# Side-chain changes in a minibinder against a bacterial SUF system NifU family Fe-S cluster assembly protein

Target sequence: MTDLYQQTIVDHARRPRNFGPLPGANRSAEGTNPLCGDELILRLRLGDRIEAVAFEGAGCAVCLASASMMTLAVKDCSASEAARLMQRVRELVAGGNGANLGELESLKGVARYPARRKCALLAWRALEAALAGETTKVSTEL

Starting binder sequence: MTEEEKRLAKEILKRFLEILERLEDLLERLERAGDREGARKVMRIINKIEDRLFDFAEIYLYNDQ

Backbone model:
Amino acid sequence: MTDLYQQTIVDHARRPRNFGPLPGANRSAEGTNPLCGDELILRLRLGDRIEAVAFEGAGCAVCLASASMMTLAVKDCSASEAARLMQRVRELVAGGNGANLGELESLKGVARYPARRKCALLAWRALEAALAGETTKVSTEL
Amino acid sequence: MTEEEKRLAKEILKRFLEILERLEDLLERLERAGDREGARKVMRIINKIEDRLFDFAEIYLYNDQ
């Protein structure tokens, strides 16, 4: 069985956590991946730390699973802690070491498929935009 | 499920994964060639097969029946 479709990926894609609206959100960002047709809206309540985070949207299994796991991983992170985690996820999906990433380690399978790395990173790019206070839509288009 | 049925289900899952690997290879070739529309069509096929694979896995393998 390939690493790409581990049971963790299937679980999060089929039963995404924190999926839905977020009342009281003070930051949001929208992301698209034109290749897959992935579209998501990320909302968060940012104080000194990320107090709550949710997402809505549609996308491929990798995109939904990555978004779901991200919402669990960044809760209670400061913006700088979330940025460091994002950098570690970027390294993981590029083929690097994924130690101490918990369920996010299941994303390692995308390293074989550069086009699917975009799917795995879309939610993280939306998070980066939301934390920066940007209102523009992010895209995986280069 | 009997042991024979579990073995057949695992074999079917393996076939799904083999098809997906070939489609991922095709996707990468189309992306490298700059064929964006072809890549989008292949990705739509991948998404449909993923959905059926996940349906199958949840019914026969992951739902622990």

All structures and binding outcomes described here were computed, and none was measured in the laboratory.

## E21A + E24S

The first variant replaced two glutamates in helix 1 of the starting binder, the initial template. E21 had contacted target T2 and formed a salt bridge with R112, while E24 lay against target Y113 and paired with R116. After E21A + E24S, the binder showed a large loss in predicted affinity. No reliable bound arrangement emerged, and the variant was discarded. Removing both charges may have left helix 1 poorly anchored to the target's arginines.

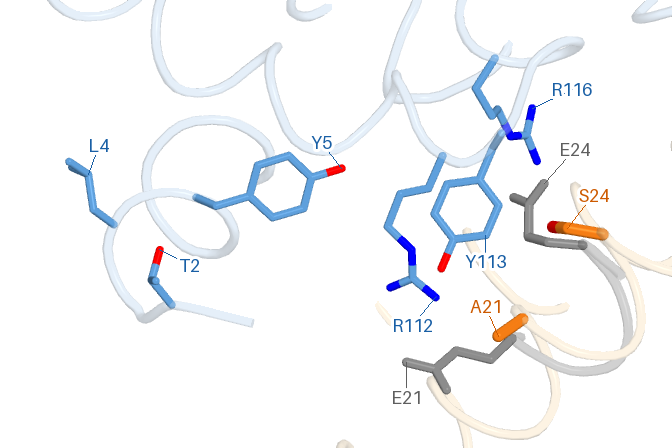
E21A + E24S near target T2, R112, Y113 and R116, with old side chains in gray, new ones in orange and target residues in blue. In every panel, a dashed line is a polar contact in that particular model; some don't hold up in repeat predictions, and the text doesn't count them.

## L13V + F54Y

Binder L13, in helix 1, only grazed target M1, whereas F54, in helix 2, packed against target Y5, V10, R14 and A61. With L13V + F54Y, the binder was likely on par with the template, which was retained. V13 made no steady contact, and Y54 kept its predecessor's partners except Y5. The site appeared to tolerate an added hydroxyl without evident benefit.

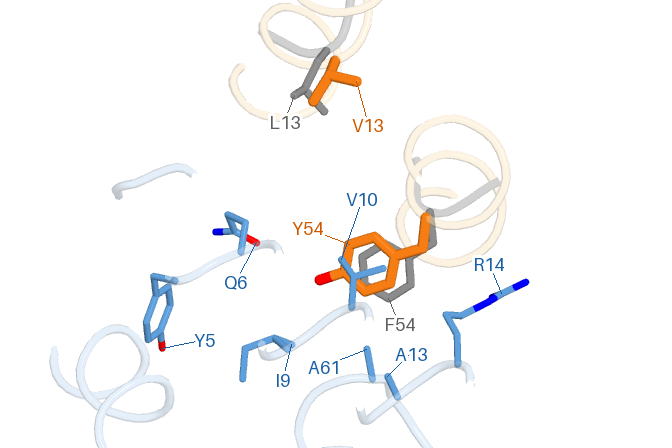
L13V + F54Y, with target Y5, V10, R14 and A61.

## A39I

Binder A39, in helix 2, scarcely reached L35 in a target loop. When A39I was made, predicted recognition of the target improved, and this variant became the template. I39 packed against L35, as did binder R36, although binder E28 and E31 lost contacts. The larger hydrophobic side chain probably covered leucine surface that alanine had left exposed.

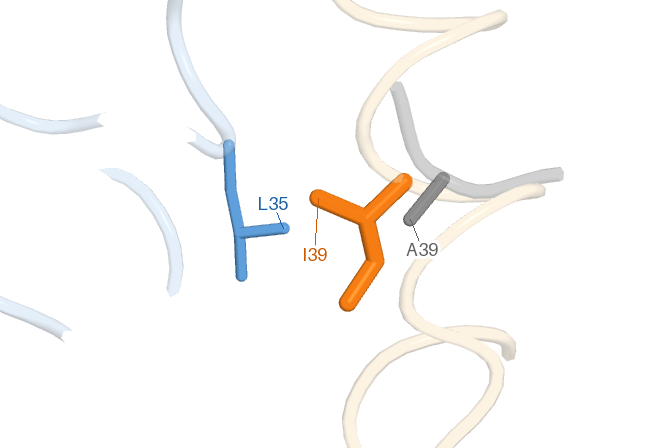
A39I beside target L35.

## E18D + F54V

Binder E18, in helix 1, had no steady partner, while F54 rested on the target patch around V10 and R14. E18D + F54V was predicted to make the binder bind better, and both changes were carried forward. D18 stayed off the interface. V54 retained target Y5, V10 and R14 but lost A61, and binder D51 gained a backbone hydrogen bond to R14. A smaller side chain may have let helix 2 settle more favorably, though neither change was tested alone.

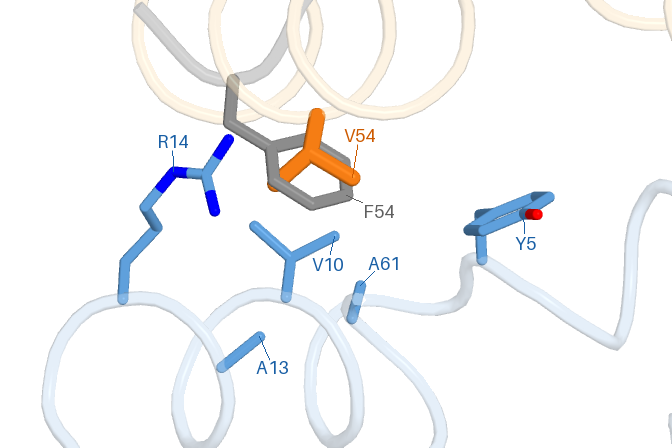
F54V with target Y5, V10, R14 and A61.

## L27V

Binder L27, in helix 1, now made only glancing contact with target A115. Engineered into the template, L27V preserved predicted binding and was not adopted. Valine brushed A115 in much the same way, suggesting that little depended on this peripheral contact.

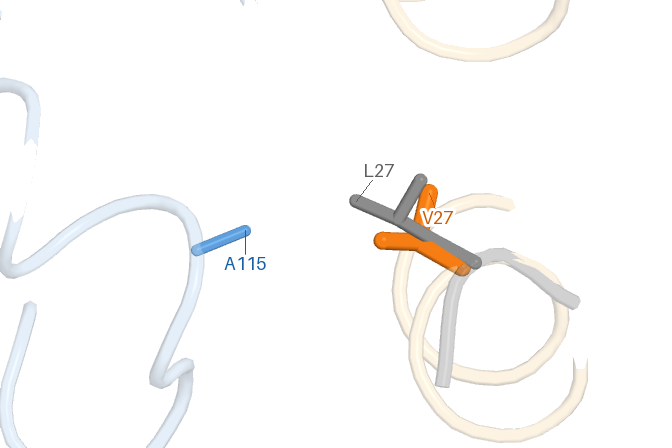
L27V beside target A115.

## E24D + Y62N

Binder E24 packed against target Y113 and paired with R116. Y62, near the binder's C-terminus, lay against target Q6, Q7 and V10 and hydrogen-bonded to the Y5 backbone. After E24D + Y62N, predicted affinity fell relative to the template, and the pair was dropped. D24 kept the salt bridge and Y113 contact, but N62 had no steady partner. Loss of the aromatic ring was a plausible cause, although binder E21 also lost its salt bridge to target R112.

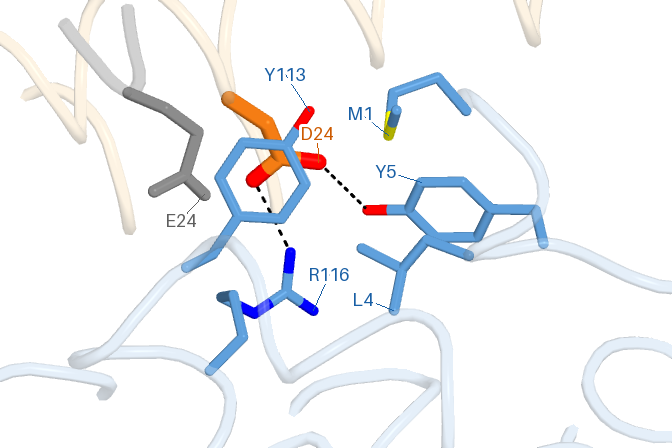
E24D with target Y5, Y113 and R116.

## E21A

In the template, binder E21 paired with target R112 and both packed against and hydrogen-bonded to Y113. E21A alone gave what was likely a poorer binder, and it was not kept. Alanine barely reached Y113, and the distant salt bridge between binder R36 and target E141 also disappeared. In this background, the glutamate's reach and charge seemed to help position helix 1.

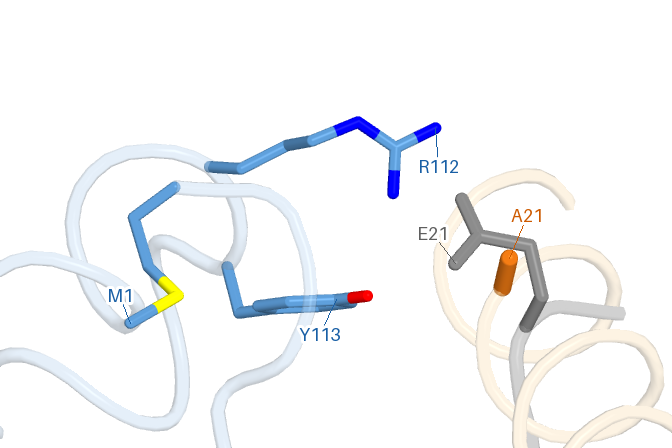
E21A with target R112 and Y113.

## D51H

Binder D51, in helix 2, engaged target R14 through a salt bridge and a backbone hydrogen bond. When D51H was introduced, modelled recognition deteriorated, so the template stood. Histidine lost both interactions and only skimmed target G59. A bulkier, largely neutral ring was presumably a poor substitute for a carboxylate beside arginine.

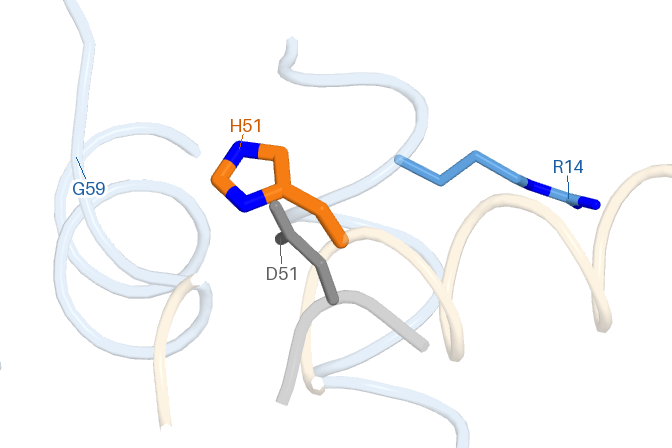
D51H with target R14 and G59.

## I39V

Binder I39 packed against target L35. I39V, which removed a single carbon, was expected to make the binder bind worse, and isoleucine was retained. V39 held no steady contact, and binder E21 lost its salt bridge to target R112. Together with the alanine result, this suggested that position 39 needed enough length to reach L35.

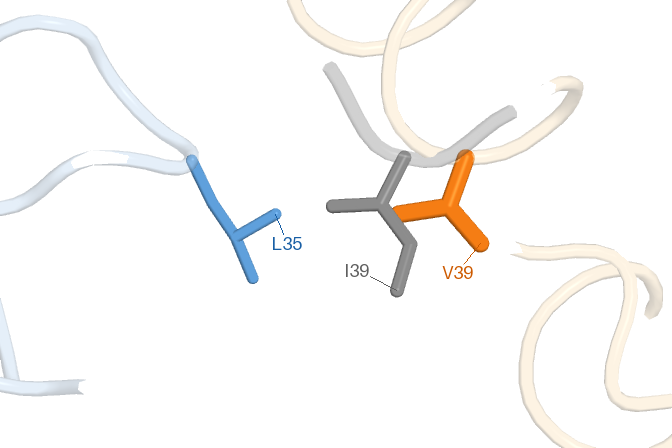
I39V beside target L35.

## E24S + D55A

Binder E24 paired with target R116 and contacted Y113, while D55, in helix 2, paired with target R14. Built into the template, E24S + D55A left predicted binding about the same and was not carried forward. S24 still touched Y113, but both salt bridges were gone. Binder E58 formed a new one with R14, perhaps compensating for D55. The E24 charge therefore seemed dispensable here, with E21 present.

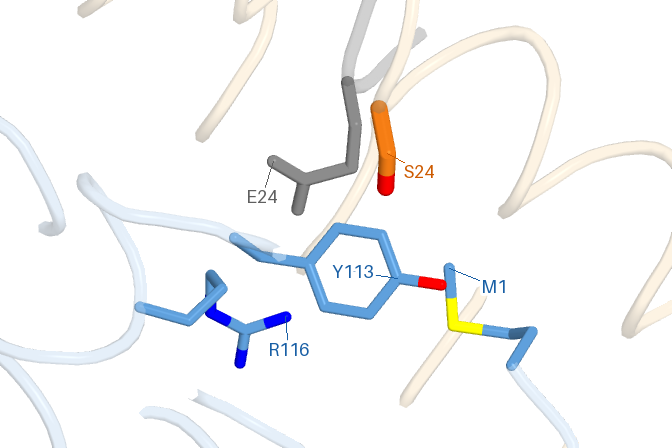
E24S with target Y113 and R116.

## I46S + E58A

Both changes lay in helix 2. Binder I46 barely met target R116, while E58 packed against target V10 and R14 and paired with R15. After I46S + E58A, the binder showed a gain in predicted affinity and became the template. S46 hydrogen-bonded to R116, as did neighboring binder N47, and A58 kept only the R14 contact. A small hydroxyl probably suited the arginine's charged tip better than a hydrocarbon did, but the contributions of the two changes were not separated.

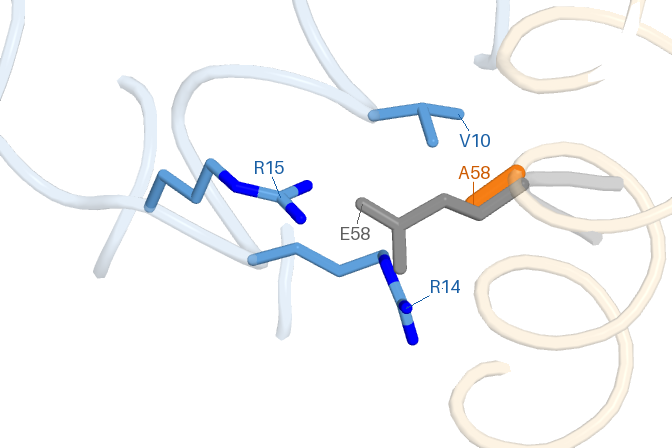
E58A with target V10, R14 and R15.

## L17M + E21A

Binder L17, in helix 1, packed against target D3 and Y5. E21 engaged target R112 and Y113, but now also sat near the like charge of D3. The L17M + E21A variant was likely on par with the template, which remained in place. M17 kept the leucine's partners, A21 contacted R112, and binder D18 took over the salt bridge to that arginine. This substitute pairing and relief of repulsion from D3 might explain why E21A was tolerated here, though methionine could also have contributed.

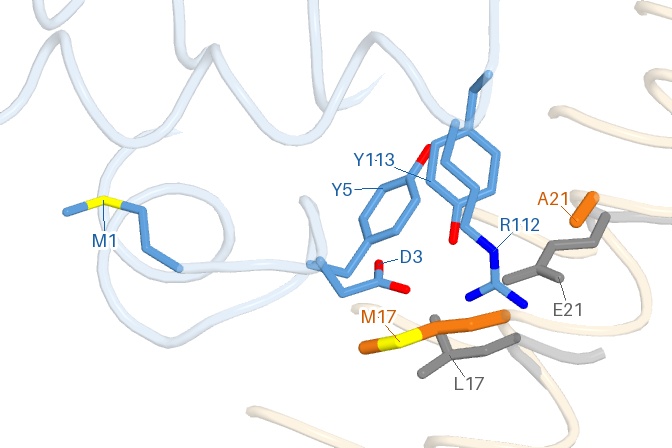
L17M + E21A with target D3, Y5, R112 and Y113.

## R36E + A57Q

In helix 2, binder R36 lay against target L35 and paired with E141, while A57 only grazed target V10. When R36E + A57Q was made, predicted recognition deteriorated, and both changes were discarded. E36 kept L35 but lost the salt bridge. Q57 reached V10 and hydrogen-bonded to the target Y5 backbone, while binder L17 lost target D3. Either charge reversal near E141 or added bulk at position 57 could have been responsible.

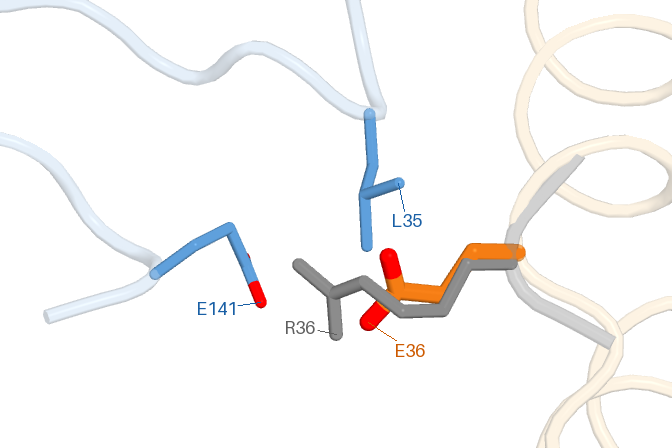
R36E with target L35 and E141.

## L17A

Binder L17 rested on target D3 and Y5. L17A was predicted to make the binder bind worse and was not adopted. Alanine lost both partners and touched target M1 and T2 instead. Since methionine had preserved the original contacts, a long hydrophobic side chain seemed necessary to reach Y5 from this position.

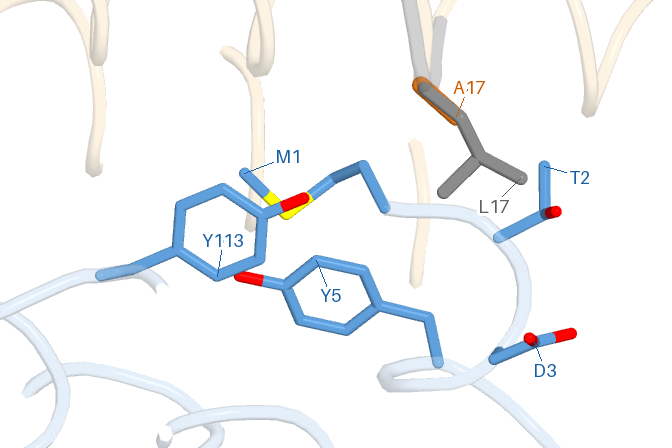
L17A with target M1, T2, D3 and Y5.

## A57L

Binder A57 made only marginal contact with target V10. Engineered into the template, A57L loosened predicted binding, so alanine stayed. L57 packed against target Y5 and V10, but binder L17 lost both D3 and Y5. As with glutamine, the larger residue gained contacts while disturbing those of L17, suggesting that it crowded the target's N-terminal segment.

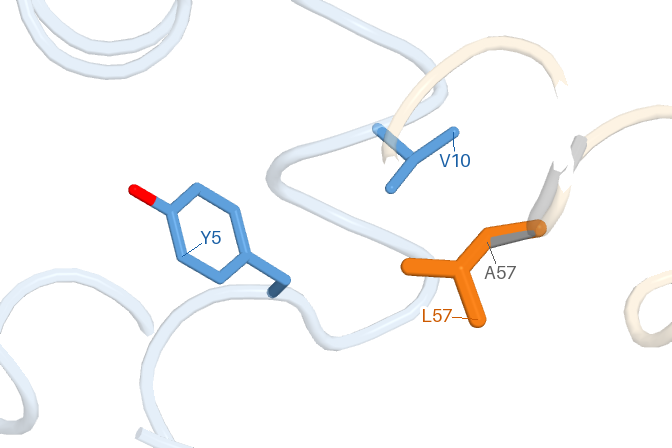
A57L with target Y5 and V10.

## E50S + L53A

Binder E50, in the middle of helix 2, paired with target R116, and it contacted and hydrogen-bonded to both target Y5 and the A61 backbone region. Nearby binder L53 packed against Y5. After E50S + L53A, the binder lost predicted affinity, and the template was retained. Both smaller residues still touched Y5, with S50 keeping a hydrogen bond, but the links from position 50 to A61 and R116 vanished. Serine was probably too short to connect these regions, although reduced packing at position 53 may also have mattered.

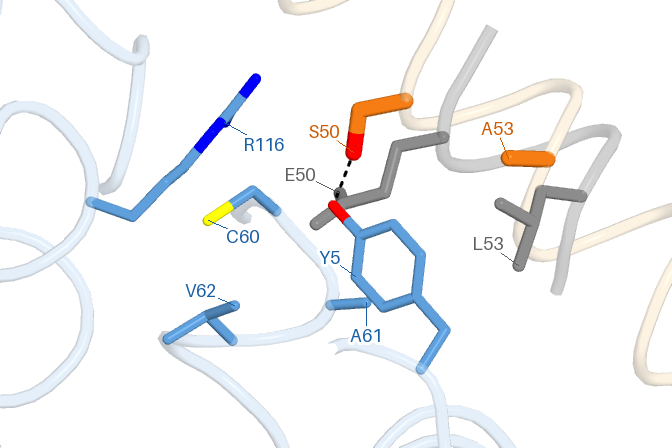
E50S + L53A with target Y5, A61 and R116.

## The final design

The best design overall was the I46S + E58A variant, carrying E18D + A39I + I46S + F54V + E58A relative to the start. It was predicted to bind far better than the starting binder, with a confidently modelled interface.

Final binder sequence: MTEEEKRLAKEILKRFLDILERLEDLLERLERAGDREGIRKVMRISNKIEDRLVDFAAIYLYNDQ

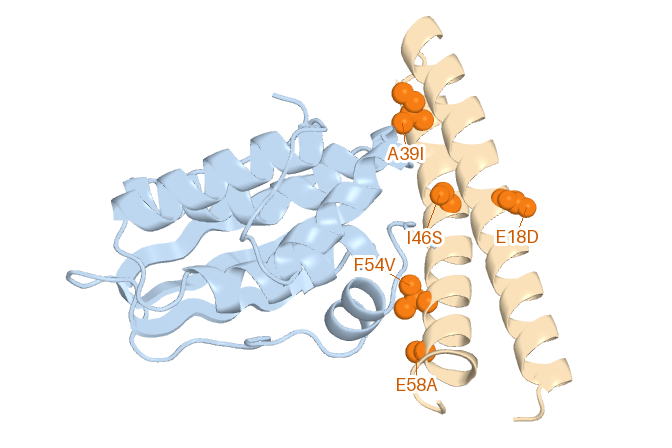
The whole final complex, with the target in pale blue, the binder in pale orange and side chains differing from the start as orange spheres.

## What the predictions favored

The predictions favored hydrophobic cover for target Y5 and L35. Binder L17, L20 and L53 surrounded Y5, with a long side chain preferred at position 17. I39, flanked by R36 and M43, covered L35, and isoleucine outperformed both alanine and valine. Binder Y62 lay over target Q6, Q7 and V10, although its value was tested only alongside another change.

Target arginines called for acidic or polar partners. Binder E50, S46 and N47 met R116, aspartate was preferred to histidine at position 51 near R14, and R112 was served by E21 or, in one variant, D18. Binder R36 supplied the opposite charge for target E141. The small residues V54 and A58 against R14 each arrived in a favorable pair of changes.

The predictions argued against shortening binder positions 17 or 39, enlarging A57, trimming E50 and L53 together, or leaving R112 without an acidic partner, especially when E24 was also removed. Additional contacts did not help when they displaced established packing.